Fitting an antibody to an acidic, largely helical surface

A surface that mixes carboxylates with aromatic and aliphatic side chains poses a double problem: a binder must cover the nonpolar groups without leaving buried charges short of partners. The DUF596 domain-containing protein from Streptomycetaceae presented such a site to an antibody Fv.

Target sequence: MKDWADDEYCLYVNGGEASDLWAVLADWTQGEDEEEWKKHIPRFARLIACWQPLGFIRVFRSDEWPAYGAGQEVTGEELTELLTDPRSWAYAEEPTQWICVASGDRPISELEEGMCDEGQ

Starting Fv: VH: QVQLVQSGAEVKKPGSSVKVSCKASGGTFSLYAISWVRQAPGQGLEYLGWINPSSGVAKYNEKFKGRVTITADKSTSTAYMELSSLRSEDTAVYYCARGSDLFASLGDNLAYWGQGTMVTVSS VL: DVVMTQSPLSLPVTLGQPASISCRSSQSVPKFKGGDLLYWFQQRPGQSPRRLIYKASNRDSGVPDRFSGSGSGTDFTLKISRVEAEDVGVYYCMQSHELLFTFGQGTKLEIK

The two are predicted to dock like this:
Amino acid sequence: MKDWADDEYCLYVNGGEASDLWAVLADWTQGEDEEEWKKHIPRFARLIACWQPLGFIRVFRSDEWPAYGAGQEVTGEELTELLTDPRSWAYAEEPTQWICVASGDRPISELEEGMCDEGQ
Amino acid sequence: QVQLVQSGAEVKKPGSSVKVSCKASGGTFSLYAISWVRQAPGQGLEYLGWINPSSGVAKYNEKFKGRVTITADKSTSTAYMELSSLRSEDTAVYYCARGSDLFASLGDNLAYWGQGTMVTVSS
Amino acid sequence: DVVMTQSPLSLPVTLGQPASISCRSSQSVPKFKGGDLLYWFQQRPGQSPRRLIYKASNRDSGVPDRFSGSGSGTDFTLKISRVEAEDVGVYYCMQSHELLFTFGQGTKLEIK
């Protein structure tokens, strides 16, 4: 049986919700403080950057709501740029762009320890 | 204060559909998932599904797949649950519920409950 | 296919005495930040359910100290240290797994 790391579980369940990137941070912190959210951007940016090419998570961007239904999938260099831009993780009451995670096509049961080696 | 106020009781014929509303107040609507739970007379609680109003994504108990649709309207802070192809065993009180933390995904759901909506399916 | 099994299903208790309700999951309950995603609810006669305990052992605001939750993995317990008349009702455990919830069948607590 796979023991979930907390951040892995947080990302996985938010993928199932097709959550906006800021919502991943809010769920992680269990609070409304955006300054606290921002501290965790590097954690989830690394995890998404690892999981996406492995097939465990997908990222979508759209000018129309909802991003998952109407958006374009983001991969490769564009994904790296998106994840490192703090504006991608910001909450807005009236957004002009939606960026979400979604479940990948690869079964999460195939995720193994060490697949996302830190510091690479 | 968080309040979830549901639409009134309904009497329906088999084969028809019912749509129950749940108006939320006390916080920013789109930040909280809304869940639906039902309870047949004399029976326990049965989970139907949820919606994330921010993403528009809903997820359903497979038992009800194809018959239940959960939606949300941010402009009115209202979630809806529609159950189609009604049968007599769908007679139940239907509840909406919301978590106490900002986002629904990590199991802090069902902290606040609506008053319930009785749906009776009879010939 | 997670099954949550409660024991006992009917629990008559003398006022002022302790009560204990068991909940067993067919699979390990998920954890987040050290807390099992396991919850306890109380439903008084004619009322909506009320959450008592979240993440196995944390009391919700306004829940009396006499309620406590414990356990991990597959076996969980709700305890009431001294039953009061207002505690009459049905108690449910629930687990969260991948944003789908599964309730136990309920335990009816009665004053004998």
């Amino acid at each position: 049986m796979k023991d979930w790391a907390d951040d892995e579980y947080c990302l996985y369940v938010n993928g199932g919700e097709a959550s906006d990137l800021w919502a991943v941070l809010a769920d992680w912190t269990q609070g409304e403080d955006e300054e606290e959210w921002k501290k965790h951007i590097p954690r989830f940016a690394r995890l998404i950057a690892c999981w996406q090419p492995l097939g465990f998570i997908r990222v979508f961007r759209s000018d129309e709501w909802p991003a998952y239904g109407a958006g374009q999938e983001v991969t490769g260099e564009e994904l790296t740029e998106l994840l490192t831009d703090p504006r991608s993780w910001a909450y807005a009451e009236e957004p002009t762009q939606w960026i979400c995670v979604a479940s990948g096509d690869r079964p999460i049961s195939e995720l193994e320890e060490g697949m996302c080696d830190e510091g690479q | 204060q968080v309040q979830l106020v549901q639409s009134g009781a309904e009497v329906k014929k088999p084969g028809s559909s019912v749509k129950v509303s749940c108006k939320a107040s006390g916080g920013t609507f789109s930040l909280y998932a809304i869940s639906w739970v039902r309870q047949a007379p004399g029976q326990g609680l049965e989970y139907l599904g949820w919606i994330n109003p921010s993403s528009g994504v809903a997820k359903y108990n497979e038992k009800f797949k194809g018959r239940v649709t959960i939606t949300a309207d941010k402009s009115t802070s209202t979630a809806y649950m529609e159950l189609s192809s009604l049968r007599s065993e769908d007679t139940a009180v239907y509840y909406c519920a919301r978590g106490s933390d900002l986002f629904a995904s990590l199991g802090d759901n069902l902290a606040y409950w609506g008053q319930g909506t009785m749906v009776t399916v009879s010939s | 296919d997670v099954v949550m099994t409660q024991s006992p299903l009917s629990l008559p208790v003398t006022l002022g005495q302790p009560a204990s309700i068991s909940c067993r999951s067919s699979q390990s309950v998920p954890k987040f930040k050290g807390g099992d995603l396991l919850y306890w609810f109380q439903q008084r006669p004619g009322q909506s359910p009320r959450r008592l305990i979240y993440k196995a052992s944390n009391r919700d605001s306004g829940v009396p100290d006499r309620f406590s939750g414990s356990g991990s993995g597959t076996d969980f317990t709700l305890k009431i240290s001294r039953v009061e008349a207002e505690d009459v009702g049905v108690y449910y455990c629930m687990q969260s797994h991948e944003l789908l919830f599964t309730f136990g069948q309920g335990t009816k607590l009665e004053i004998k």

Every structure, gain, loss and neutral effect described here was computed rather than measured. Residues were numbered sequentially along each chain, not by an antibody convention.

At the start, heavy-chain CDR-H2 gathered around target E17 and A18, CDR-H3 lay across the helices, and light-chain CDR-L1 covered target D6, Y9 and W28. Each trial made one substitution in the reference, meaning the best design up to that point.

1. Predicted binding strength for heavy-chain S105A seemed level with the reference. Serine had packed against target V13 and E17 and hydrogen-bonded to D27; alanine still met V13 and bonded to E17 through its backbone. The hydroxyl appeared dispensable, but removing it offered no advantage, and serine stayed.

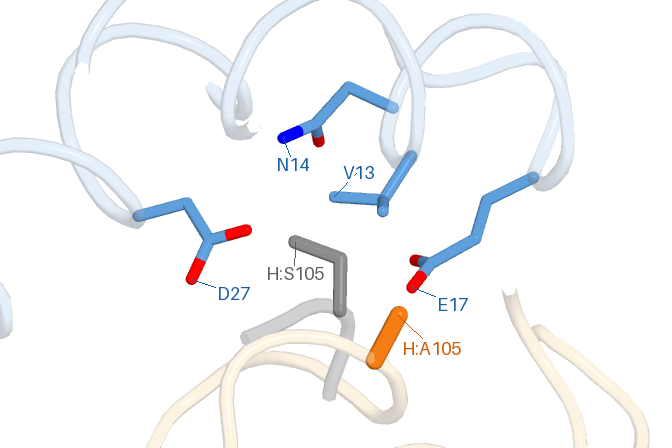
Heavy-chain S105A, with the old side chain gray, the new one orange, and target V13, N14, E17 and D27 blue. Throughout, dashed lines are the polar contacts of just the one model drawn; some don't hold up in repeat predictions, and the text doesn't count them.

2. The heavy-chain A104R variant was predicted to be a stronger binder and became the reference. Alanine had only grazed target D27, whereas arginine hydrogen-bonded to target S19 and, through its backbone, to D27. A long, cationic hydrogen-bond donor in CDR-H3 plausibly suited the acidic surroundings.

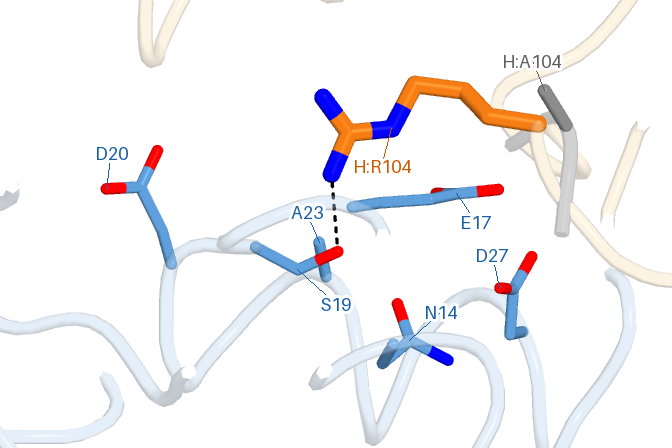
Heavy-chain A104R beside target N14, E17, S19, D20, A23 and D27.

3. Heavy-chain L31F amounted to a computed improvement and was carried forward. In the reference model, this CDR-H1 leucine rested on target W22; phenylalanine reached E32 and Y91 as well. Elsewhere, heavy-chain K59 gained a hydrogen bond to the backbone of target G16. Fuller engagement of the patch around W22 may have helped.

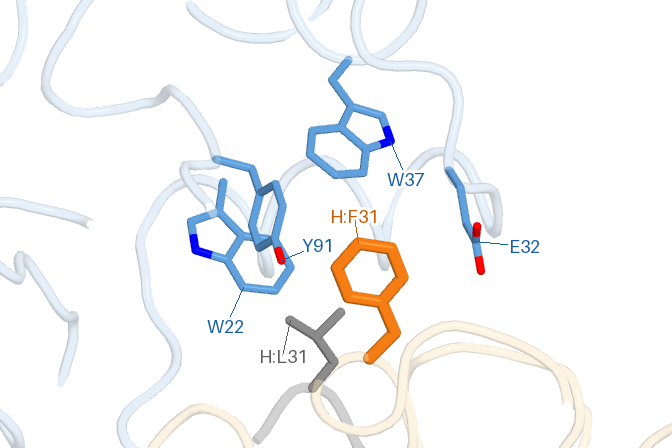
Heavy-chain L31F with target W22, E32, W37 and Y91.

4. Heavy-chain R104Y was flagged for a predicted loss of affinity, so arginine remained. In these models arginine merely brushed target E17, and tyrosine was equally marginal at target D27. The contacts did not explain the loss, although removal of a positive charge near an acidic surface was a reasonable inference.

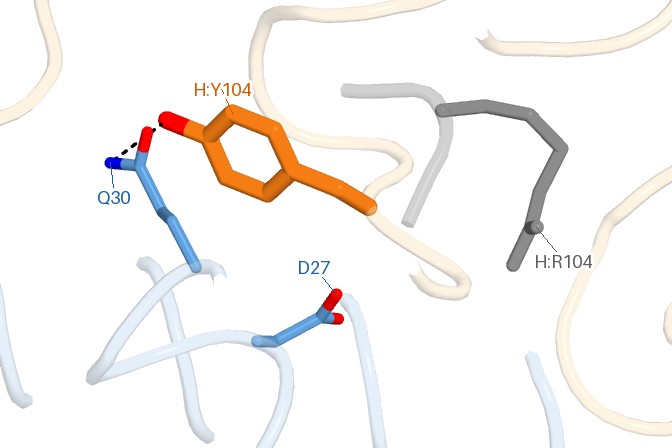
Heavy-chain R104Y near target D27 and Q30, with the old binder laid onto the new pose.

5. Modelled binding for heavy-chain F31D appeared about equal to that of the reference, which kept phenylalanine. Aspartate still packed against target W22 and Y91, lost E32 and added a hydrogen bond to Y91, while several other interface hydrogen bonds rearranged. An aromatic ring was evidently not required, perhaps because a polar bond could compensate for reduced packing.

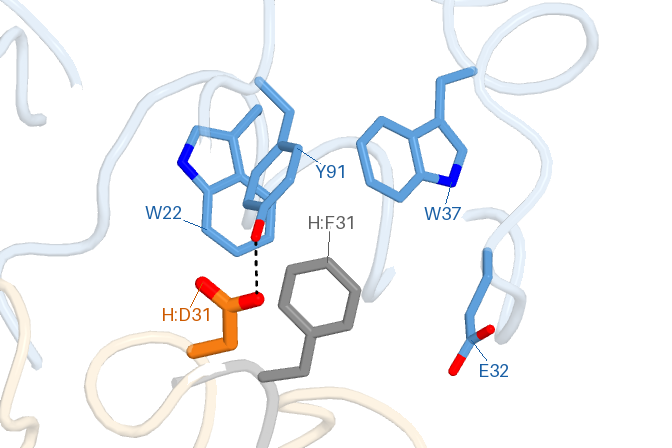
Heavy-chain F31D with target W22, E32, W37 and Y91.

6. Set against the reference, heavy-chain S55Y was a far weaker binder by prediction and was dropped. The CDR-H2 serine had touched target A18 and hydrogen-bonded to the backbone of E17. Tyrosine spread across target A18, D20, W65 through Y68, W98 and C100, bonding to D20. However, the bond to the E17 backbone vanished, as did that from heavy-chain N52 to E17 and the contacts of heavy-chain F31 and Y32 with target E32. The bulky ring probably disrupted a polar arrangement that wider contact could not replace.

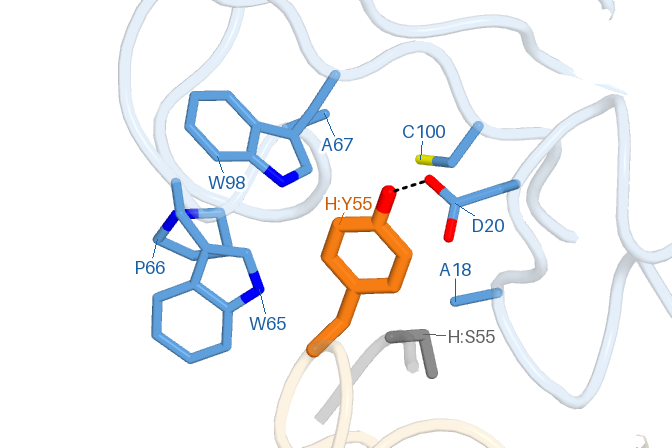
Heavy-chain S55Y among target A18, D20, W65, P66, A67, W98 and C100.

7. Heavy-chain F103A came out as a neutral change in the calculations and was not adopted. Phenylalanine had leaned on target D27, while alanine scarcely reached D27 or Q30. The ring apparently contributed little, consistent with the modest reward for placing a nonpolar group against an aspartate.

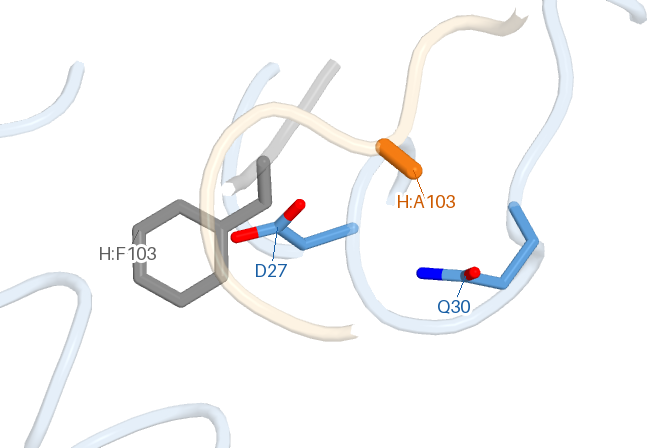
Heavy-chain F103A near target D27 and Q30, with the old binder superimposed on the new pose.

8. Heavy-chain G107I registered a large predicted gain in affinity and became the reference. Glycine had made no lasting contact, but isoleucine packed against target Y9, C10, V13 and D27. Its branched hydrocarbon probably covered a largely nonpolar patch of helix. Other changes may have contributed: heavy-chain R104 formed a salt bridge with target E32, the backbone of heavy-chain L106 bonded to target E17, and heavy-chain K74 met target W65, although CDR-H1 lost its contacts with E32.

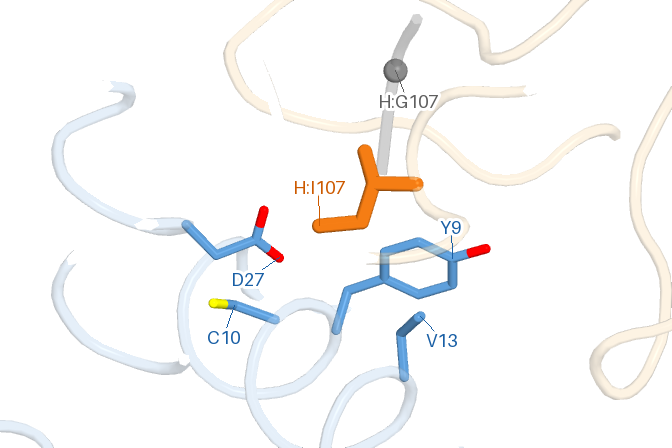
Heavy-chain G107I with target Y9, C10, V13 and D27, the old binder overlaid on the new pose.

9. Computed binding strength for heavy-chain G56L seemed unchanged from the reference, and glycine stayed. Leucine turned a glancing approach to target W65 into steady packing. An added hydrophobic contact was therefore not enough in itself to improve the design.

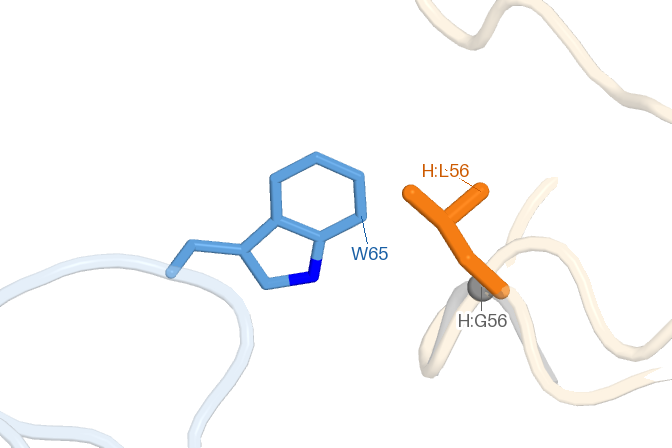
Heavy-chain G56L beside target W65.

10. The light-chain F32K variant was predicted to bind far more weakly than the reference and was discarded. Phenylalanine had packed against target D6 and W28; lysine only skimmed W4 and D6. The pose shifted, light-chain P30 left target Y9, and light-chain K33 lost its packing and hydrogen bond with target W28. The ring seemed to anchor CDR-L1 in a way that a positive charge could not, even beside an aspartate.

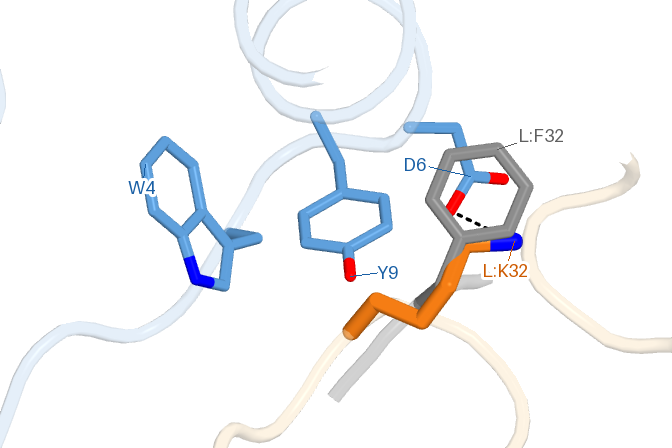
Light-chain F32K near target W4, D6 and Y9, with the old binder laid onto the new pose.

11. Heavy-chain S55G was a predicted setback, so serine was retained. Glycine gave up the hydrogen bond to the backbone of target E17 and the packing on A18, leaving only faint contacts. Since both a larger and a smaller residue had lost that bond and fared worse, the small hydroxyl side chain probably mattered.

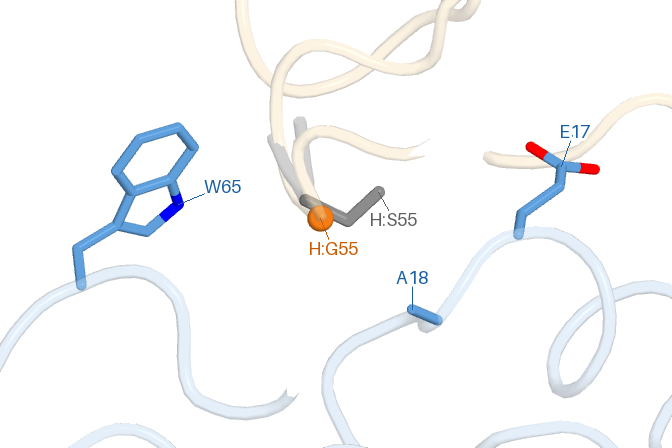
Heavy-chain S55G with target E17, A18 and W65.

12. Heavy-chain L102M signalled little or no change in modelled affinity, and leucine remained. Both side chains lay at the fringe of target Q30, so the exchange presumably had little to make or break.

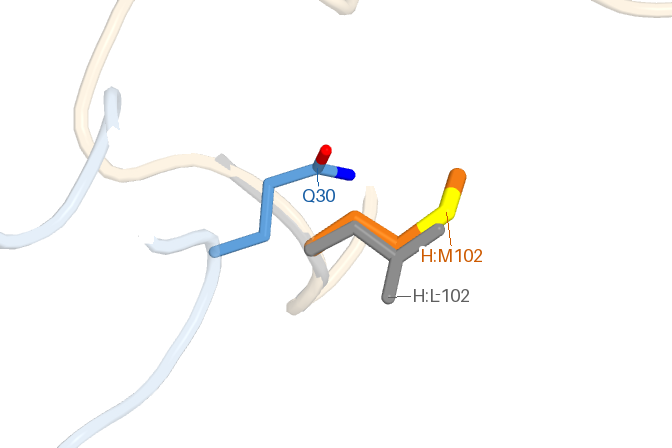
Heavy-chain L102M beside target Q30.

13. Predicted binding strength for heavy-chain I107P fell far below that of the reference, which kept isoleucine. Proline abandoned target Y9, C10, V13 and D27 for Q30. Heavy-chain F103 also lost its packing on D27, and heavy-chain R104 its backbone bond to that residue. Proline restricts the backbone and lacks an amide hydrogen, so it may have reshaped CDR-H3 as well as vacating the patch.

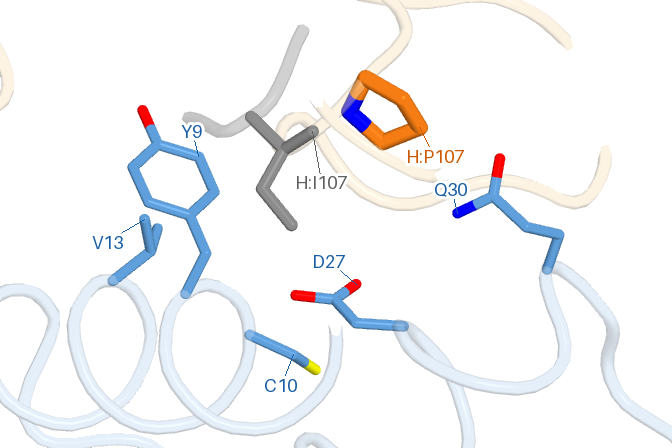
Heavy-chain I107P with target Y9, C10, V13, D27 and Q30.

14. The heavy-chain N109G variant was modelled as an equivalent binder, leaving the reference unchanged. Neither residue held steady contact with the target. Heavy-chain R104 gained packing on target A23 and A26, while light-chain S96 lost a hydrogen bond to target Y9; these effects may have been minor or offsetting.

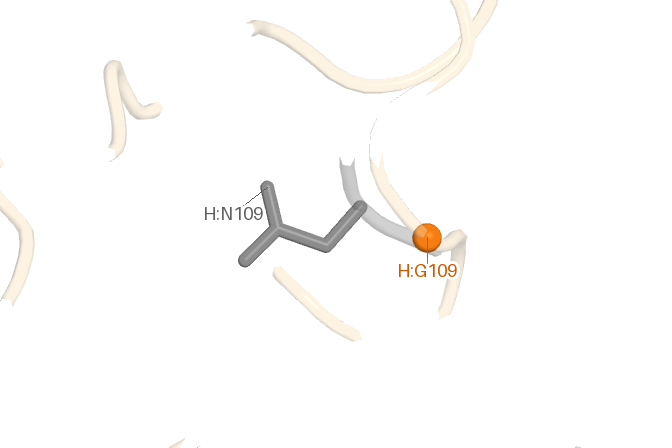
Heavy-chain N109G, with no target residue close enough to be drawn.

The best design was the one from trial 8, combining heavy-chain L31F, A104R and G107I. It was predicted to bind far better than the starting Fv, and its interface was modelled with confidence.

Final Fv: VH: QVQLVQSGAEVKKPGSSVKVSCKASGGTFSFYAISWVRQAPGQGLEYLGWINPSSGVAKYNEKFKGRVTITADKSTSTAYMELSSLRSEDTAVYYCARGSDLFRSLIDNLAYWGQGTMVTVSS VL: DVVMTQSPLSLPVTLGQPASISCRSSQSVPKFKGGDLLYWFQQRPGQSPRRLIYKASNRDSGVPDRFSGSGSGTDFTLKISRVEAEDVGVYYCMQSHELLFTFGQGTKLEIK

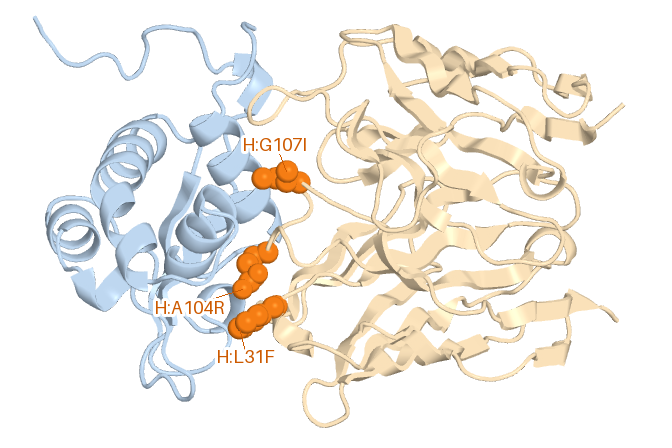
The final complex, with the target pale blue, the binder pale orange and the side chains that differ from the start as orange spheres.

Overall, the predictions favored two nonpolar anchors: a branched aliphatic residue at heavy-chain 107 against target Y9, C10 and V13, and an aromatic ring at light-chain 32 against target D6 and W28. They also favored a small hydrogen-bonding serine at heavy-chain 55 for the backbone of target E17, and arginine at heavy-chain 104 near target D27 and E32. At heavy-chain 31, facing target W22 and Y91, phenylalanine improved on leucine, and aspartate served about as well as phenylalanine. Heavy-chain positions 56, 102, 103, 105 and 109 tolerated the substitutions tried without benefiting from them. The changes to avoid, by these predictions, were proline or glycine at heavy-chain 107, lysine in place of the light-chain ring, loss of the charge at heavy-chain 104, and either a bulky side chain or none at heavy-chain 55.